# Mutating a minibinder against a YecH family metal-binding protein

The target is a bacterial YecH family metal-binding protein.

Target sequence: MSEDNKQIHGHAVMDMMIAADKPYSRETLRAEIIQRYGEDARFYTCSASDLDADELIDFLEAHGKFAGADSSFRVDPSKRCADDE

Starting binder sequence: SNMSLAELKALLREAAKNIGIKDGELTKANLRSSKTKKKYFKIGVALMKALRAGMSDKTIKEAIKEVAKERGVELSDKSADALIEVAKEWLAHP

A model of the two together, with the target as the first chain:
Amino acid sequence: MSEDNKQIHGHAVMDMMIAADKPYSRETLRAEIIQRYGEDARFYTCSASDLDADELIDFLEAHGKFAGADSSFRVDPSKRCADDE
Amino acid sequence: SNMSLAELKALLREAAKNIGIKDGELTKANLRSSKTKKKYFKIGVALMKALRAGMSDKTIKEAIKEVAKERGVELSDKSADALIEVAKEWLAHP
């Protein structure tokens, strides 16, 4: 089994959102993450690992990566890897 | 600037619900390890939100210590400070 090879960087999810070029709610974002990566997928960021989809969404939101209303938000492409400009 | 102290405490209570908080494990070194980081992940997320909302370290620390005390743990200032500092690091390096 190679489930360990399925840890996906949070950048990939932000890139998915940017490429889709549409606003998301938490529910539609979660659904698209699961559709693209599978419900068993695990995610990581520079600071955190072994996150499920809900934990990844919580982390990105708390970090301020989403702009817009809670029911209609996007990622600004300039914030994708801009830990620093 | 849109998070109240009551909202922070509610997030912290939920985050602490199913973990055994231990004052002695809350050092910066331990919190950078993957095991301890995972255990305190939801607490870290709540603190990131409070910091982004502009809440002072002092107010955040008192909220953490209050929630820990509700669960029978007397958190030291050092432990609360370590949690806050790690959340600040998360905000700096996503």
């Amino acid at each position: 089994m190679s489930e360990d090879n399925k840890q996906i960087h949070g950048h990939a999810v932000m890139d998915m959102m940017i490429a889709a070029d549409k606003p998301y709610s938490r529910e539609t974002l979660r659904a698209e993450i699961i559709q693209r990566y599978g419900e068993d997928a695990r995610f990581y960021t520079c600071s955190a690992s072994d996150l499920d989809a809900d934990e990844l969404i919580d982390f990105l939101e708390a970090h301020g990566k989403f702009a817009g209303a809670d029911s209609s938000f996007r990622v600004d492409p300039s914030k994708r890897c801009a830990d620093d400009e | 600037s849109n998070m109240s102290l009551a909202e922070l405490k509610a997030l912290l209570r939920e985050a602490a619900k199913n973990i055994g908080i231990k004052d002695g494990e809350l050092t910066k070194a331990n919190l950078r390890s993957s095991k301890t980081k995972k255990k305190y992940f939801k607490i870290g997320v709540a603190l990131m939100k409070a910091l982004r909302a502009g809440m002072s370290d002092k107010t955040i620390k008192e909220a953490i210590k209050e929630v820990a005390k509700e669960r029978g743990v007397e958190l030291s200032d050092k432990s609360a400070d370590a949690l806050i500092e790690v959340a600040k690091e998360w905000l700096a390096h996503p």

All structures and binding effects here are computed predictions, and none is an experimental measurement.

## 1. Phe41Tyr and Arg52Ile

Do Phe41Tyr and Arg52Ile reduce the affinity of the starting binder, our first template, for the target?

Yes, they sharply reduce its predicted affinity. Both positions lie in the binder's third helix, where Phe41 rests against target Ala48, Leu51, Glu55 and Phe59, and Arg52 against target His63 and Gly64. The variant has no reliable modelled placement, so its contacts are unknown. Tyrosine may push a hydroxyl into a largely greasy patch, and isoleucine removes a polar group, but either could be responsible.

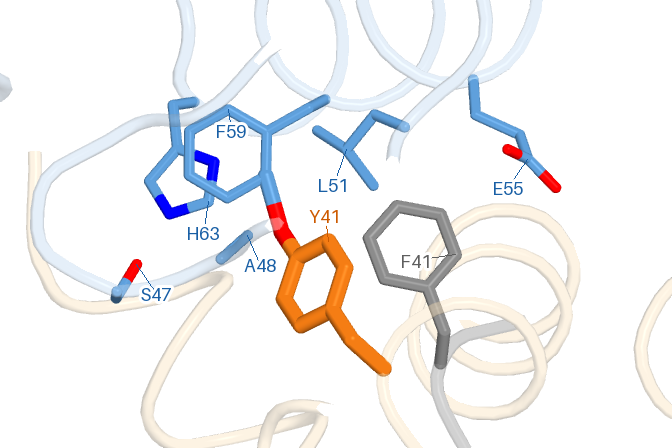
Phe41Tyr near target Ala48, Leu51, Glu55 and Phe59, with the old side chain in gray, the new one in orange and target residues in blue. These views use one predicted model apiece and draw its polar contacts as dashes; the text goes by what most predictions agree on, which may be fewer bonds.

## 2. Lys49Leu and Leu91Met

Would the Lys49Leu, Leu91Met variant bind the target better or worse than the template?

Much worse, according to the prediction. In the template, Lys49 in helix 3 lies against target Ala62, and Leu91 in helix 5 forms a backbone hydrogen bond with target His63. The variant's position on the target is uncertain. Methionine could make the same backbone bond, so the cause may be its different shape or the lost charge at 49.

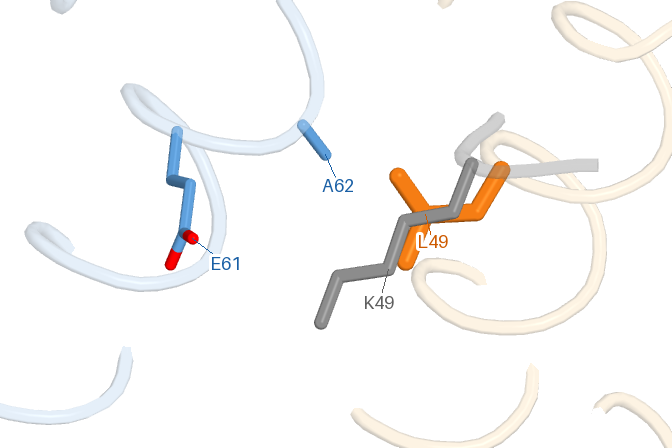
Lys49Leu beside target Glu61 and Ala62.

## 3. Lys38Leu and Ala92Ser

Imagine a binder that differs from the template only by Lys38Leu and Ala92Ser. How would its affinity compare?

Its predicted affinity is lower. Lys38, in helix 3, hydrogen-bonds to the backbone of target Asp50 and forms a salt bridge with target Glu55, while Ala92 in helix 5 has no consistent contact. No dependable complex emerges for the variant. A leucine side chain can make neither of the lysine's interactions, which makes it the likelier cause.

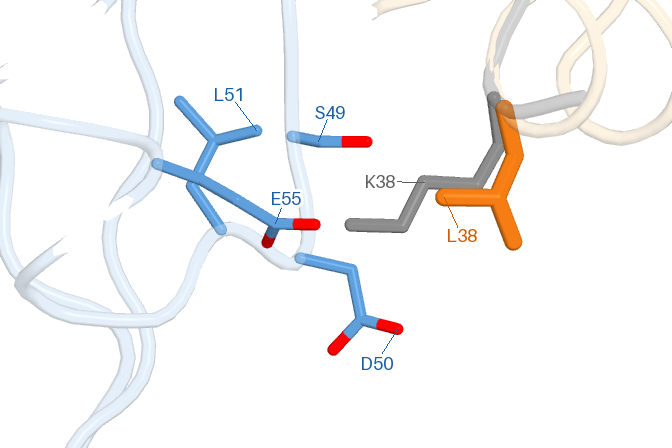
Lys38Leu near target Asp50 and Glu55, with the variant overlaid on the template's pose.

## 4. Phe41Tyr and Pro94Ala

Can you tell whether Phe41Tyr with Pro94Ala damages the interface?

Yes, binding is predicted to suffer. Pro94, the binder's last residue, sits against target His63 and Asp83 and shares a backbone hydrogen bond with target Cys46. Alanine offers less surface there, and tyrosine again adds a hydroxyl beside target Leu51 and Phe59. Both are plausible costs, but the variant cannot be placed firmly enough to check.

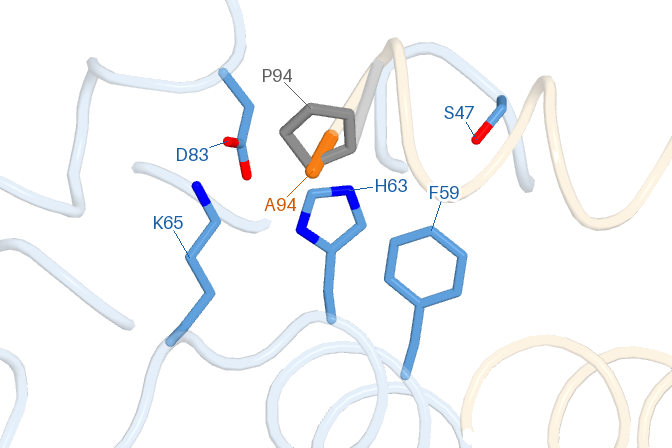
Pro94Ala near target Phe59, His63, Lys65 and Asp83.

## 5. Lys38Asn and Leu91Ser

Do Lys38Asn and Leu91Ser reduce the binder's affinity?

Yes, the computed drop is large, and the binding arrangement becomes uncertain. Asparagine is polar but short and neutral, so it cannot replace the salt bridge from Lys38 to target Glu55. Serine removes hydrophobic bulk beside target His63 and favors a helix less than leucine does. Both may contribute.

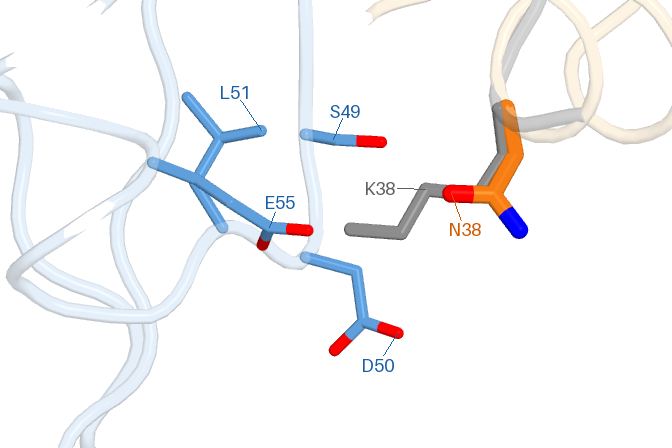
Lys38Asn near target Asp50 and Glu55, with the variant superimposed on the template's pose.

## 6. Ala92Lys and Pro94Leu

Would the Ala92Lys, Pro94Leu variant bind better or worse than the template?

Better, by prediction, and it becomes the new template. Where proline packed against target His63 and Asp83, Leu94 reaches target His11, Met14, Thr45, Phe59, Leu60, His63 and Lys65. It keeps the backbone bond with target Cys46 and adds one with Asp83. Binder His93 now rests on target Cys46 and trades its backbone bond with Ser47 for one with His63.

Lys92 only grazes target Asp83. The gain therefore probably comes from leucine filling a partly hydrophobic pocket, although the mutations are not tested separately.

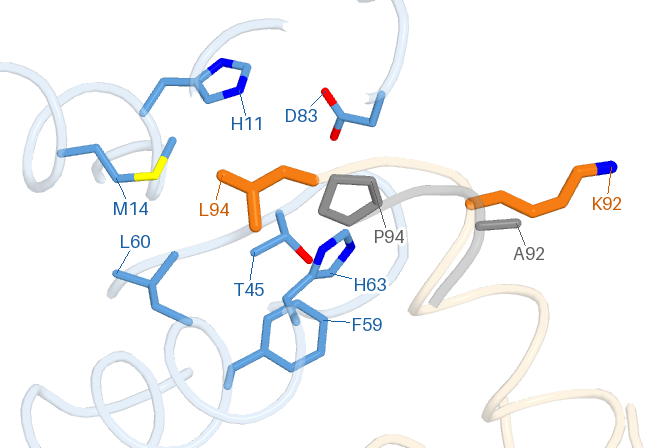
Pro94Leu and Ala92Lys with target His11, Met14, Phe59, Leu60, His63 and Asp83.

## 7. Met48Leu and Leu94Ile

Suppose the template changes only by Met48Leu and Leu94Ile. How would its affinity compare?

The modelled affinity is far lower. In helix 3, Leu48 keeps methionine's contacts with target Ala62 and His63 but loses Phe59. Ile94 makes new backbone bonds with target Thr45 and Ser47, yet no longer packs against Met14, Thr45 or Leu60. Binder Leu91 also loses its packing on target His63.

Both new side chains are hydrophobic, so the problem appears to be shape. Leucine is shorter than methionine, and isoleucine branches closer to the backbone than leucine.

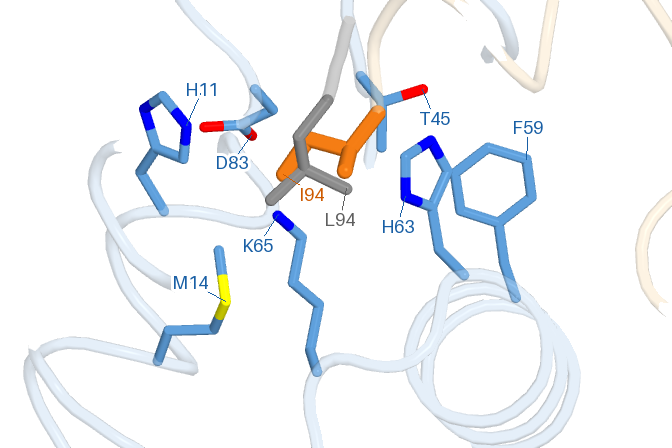
Leu94Ile among target His11, Met14, Thr45, Phe59, His63 and Lys65.

## 8. Leu91Tyr and Lys92Trp

Could you say whether Leu91Tyr and Lys92Trp damage the interface?

Yes, predicted binding suffers badly. In the template, Leu91 both packs and hydrogen-bonds with target His63, and Lys92 brushes target Asp83. Adjacent aromatic rings might disturb the end of helix 5, just ahead of Leu94, but there is no trustworthy model of the complex to show this.

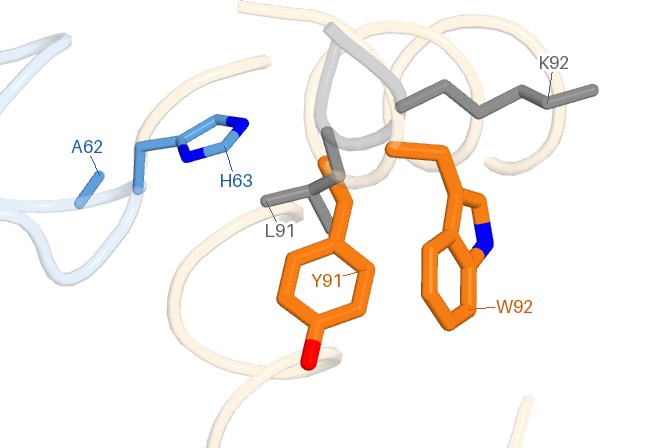
Leu91Tyr and Lys92Trp near target Ala62 and His63.

## 9. Arg52Ala and Leu91Met

Do Arg52Ala and Leu91Met weaken binding?

Yes, they are predicted to weaken it greatly. Arg52 lies across target His63 and Gly64, whereas Ala52 only just reaches Ala62. Met91 makes only slight contact with His63, without leucine's packing and backbone bond. Both mutations loosen the hold on the end of this target helix, which probably explains the loss.

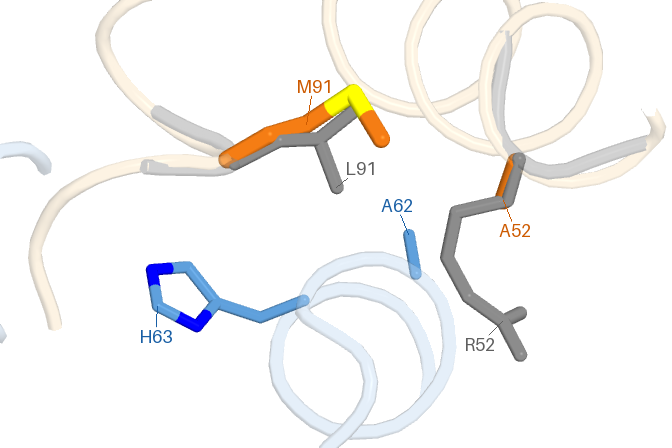
Arg52Ala and Leu91Met near target Ala62 and His63, with the template overlaid on the variant's pose.

## 10. Ile21Leu and Arg71Lys

Would the Ile21Leu, Arg71Lys variant bind better or worse than the template?

It is predicted to bind better, so both mutations are carried forward. Binder position 21 lies in a loop and position 71 in helix 4, and neither touches the target consistently before or after. The contacts do not explain this gain, though an effect on the binder's own fold is possible.

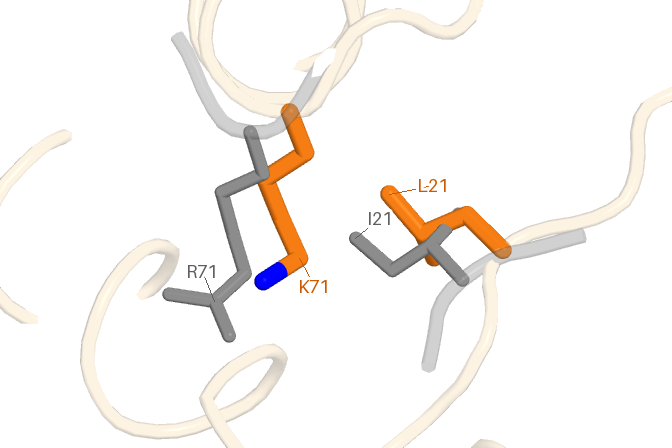
Ile21Leu and Arg71Lys, with no target residue near enough to draw.

## 11. Ser33Lys and Val45Leu

Picture the template with Ser33Lys and Val45Leu. How would its affinity compare?

Its computed affinity is higher, and this variant becomes the template. Val45, in helix 3, only skims target Asp58 and Ala62. The longer Leu45 packs against both and reaches target Phe59, while binder Leu94 gains contact with target His9. Position 33 is in a loop and has no lasting target contact either way, so better filling at 45 is the likelier explanation.

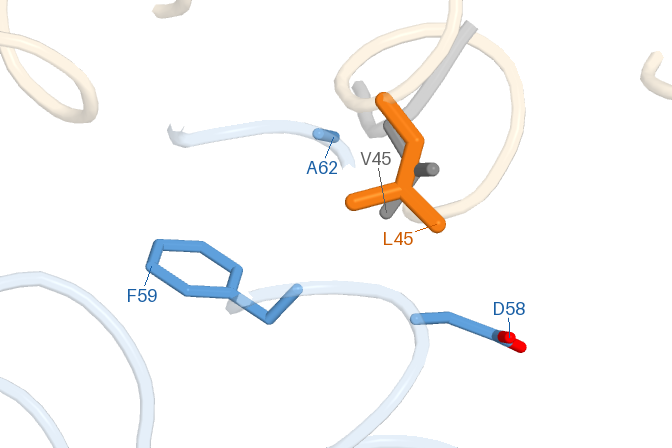
Val45Leu facing target Asp58, Phe59 and Ala62.

## 12. Leu45Ala and Glu89Lys

Is it possible to tell whether Leu45Ala and Glu89Lys damage the interface?

Yes, the predicted damage is severe. Ala45 loses target Asp58 and Phe59 and hardly reaches Ala62, and binder Leu94 loses target Lys65. Position 89, in helix 5, touches target Ser47 lightly with either charge. A new salt bridge from binder Lys49 to target Glu61 does not make up the difference. This supports the inference that position 45 needs hydrophobic bulk, though the charge reversal may also matter.

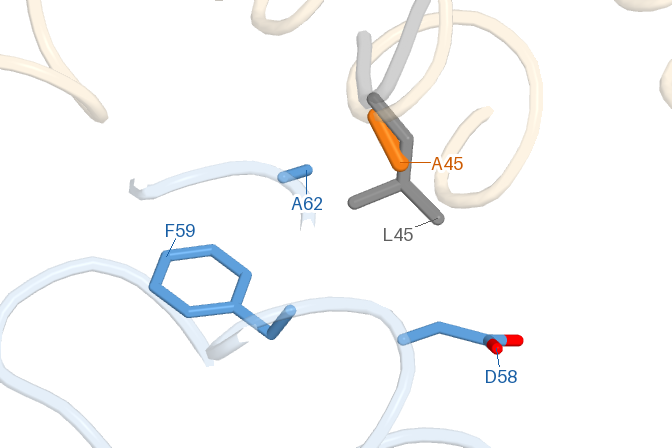
Leu45Ala facing target Asp58, Phe59 and Ala62.

## 13. Trp90His, Leu91His and His93Ser

Do Trp90His, Leu91His and His93Ser reduce the binder's affinity?

Yes, predicted affinity falls steeply. In the template, Trp90 in helix 5 covers target Ser47 and Phe59, Leu91 leans on His63, and His93 in the tail rests on Cys46. Trp90 and His93 also form backbone bonds with His63. The variant has no well-defined position on the target. Its smaller or more polar side chains probably give up much of this packing, but their separate effects are unknown.

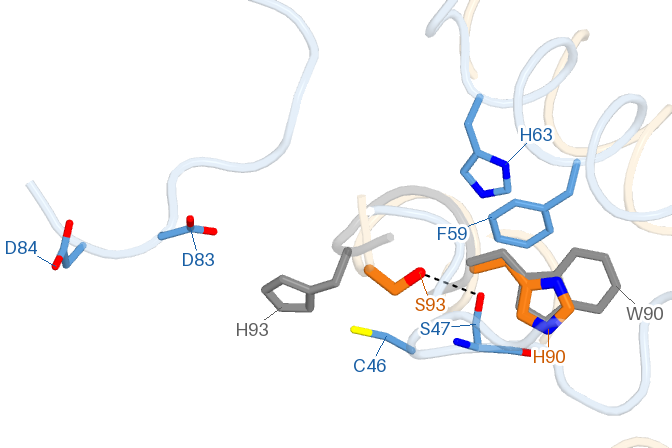
His93Ser and Trp90His near target Cys46, Ser47, Phe59 and His63.

## 14. Phe41Tyr and Leu45Gly

Would the Phe41Tyr, Leu45Gly variant bind better or worse than the template?

Far worse, in the prediction, and it cannot be reliably positioned. Binder Phe41 and Leu45 sit one helical turn apart and both press on target Phe59. Glycine removes the side chain at 45 and may destabilize helix 3. Tyr41 again appears in a losing variant, although never alone.

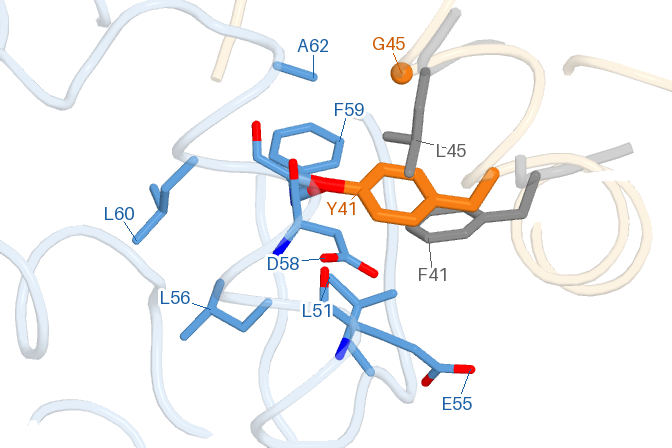
Phe41Tyr and Leu45Gly near target Leu51, Glu55, Asp58, Phe59 and Ala62.

## 15. Lys37Arg, Gly44Phe and Arg52Asn

Imagine adding Lys37Arg, Gly44Phe and Arg52Asn, all in helix 3, to the template. How would affinity compare?

Predicted affinity is higher, and all three are kept. Asn52 replaces arginine's packing on target His63 and Gly64 with hydrogen bonds to the backbone of Ala62 and His63. Helix ends expose carbonyl groups that suit an amide donor, something neither isoleucine nor alanine offers.

Arg37 loses lysine's hydrogen bond to target Ser47 and only brushes Cys46 and Ser47. Position 44 still has no regular target contact, though replacing glycine may steady the helix. Binder Phe41 regains target Ala48, and Leu94 adds a backbone bond with target His9. Asn52 is a plausible source of the gain, but is not isolated.

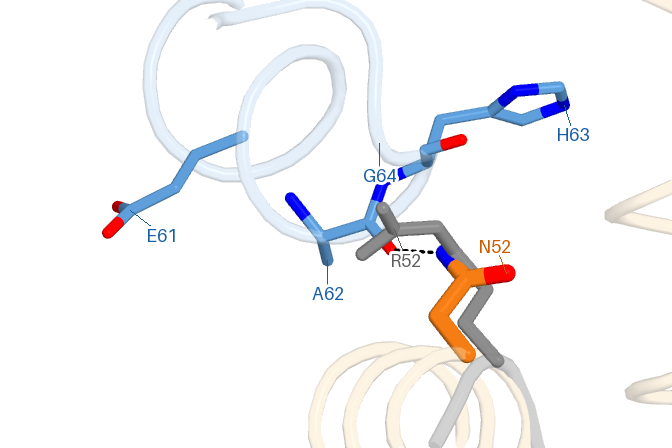
Arg52Asn beside target Glu61, Ala62, His63 and Gly64.

## 16. Leu45Asn, Leu91Val and Leu94Tyr

Can you tell whether Leu45Asn, Leu91Val and Leu94Tyr damage the interface?

Yes, binding is expected to suffer greatly, and no convincing complex results. Asparagine puts a polar group where Leu45 meets target Phe59, and valine shortens the side chain that rests on target His63. Tyrosine may be too large for the pocket around Leu94, lined by target His9, Gly10, His11, Thr45, Phe59, Leu60, His63 and Lys65. Any of these could contribute.

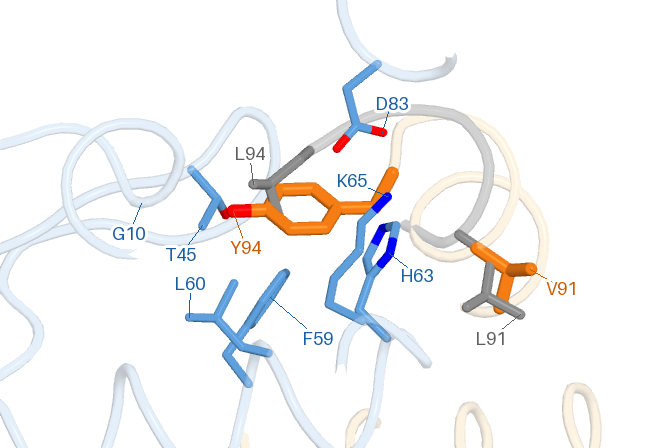
Leu94Tyr and Leu91Val near target Gly10, Thr45, Phe59, Leu60 and His63, with the variant overlaid on the template's pose.

## What this target wants from a binder

The best design is variant 15, which has a confidently modelled interface and is predicted to bind far better than the starting binder. It carries Ile21Leu, Ser33Lys, Lys37Arg, Gly44Phe, Val45Leu, Arg52Asn, Arg71Lys, Ala92Lys and Pro94Leu.

Final binder sequence: SNMSLAELKALLREAAKNIGLKDGELTKANLRKSKTRKKYFKIFLALMKALNAGMSDKTIKEAIKEVAKEKGVELSDKSADALIEVAKEWLKHL

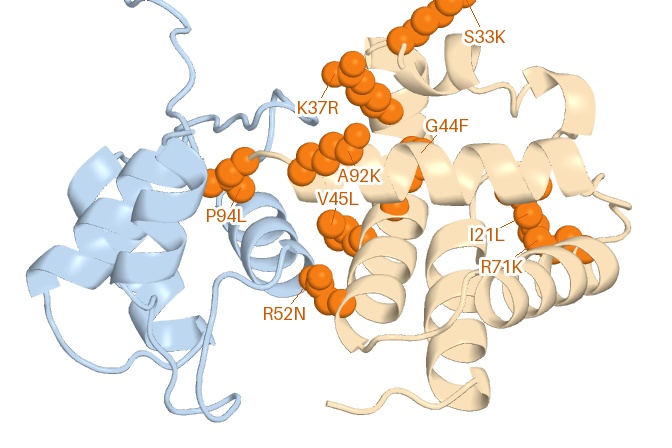
The final complex, with the target in pale blue, the binder in pale orange and side chains that differ from the start as orange spheres.

The predictions favor hydrophobic cover around target Phe59, Ala62 and His63, supplied by binder Phe41, Leu45 and Met48 in helix 3 and Trp90 and Leu91 in helix 5. They favor leucine at binder position 94, filling the pocket by target His11, Phe59 and Leu60 while its backbone bonds with Cys46.

At the edges, they favor Lys38, which ends in a salt bridge with target Asp50, and Asn52, which bonds to the backbone of target Ala62 and His63. Binder Lys49 rests on target Ala62, and His93 adds a backbone bond with His63.

The predictions disfavor neutral residues at binder position 38, tyrosine at 41, small or polar residues at 45, and alanine, isoleucine or tyrosine at 94. Every variant that replaces Leu91 also loses. Because all these mutations come in combinations, each preference is an inference, but together they suggest that side-chain shape matters here as well as hydrophobicity.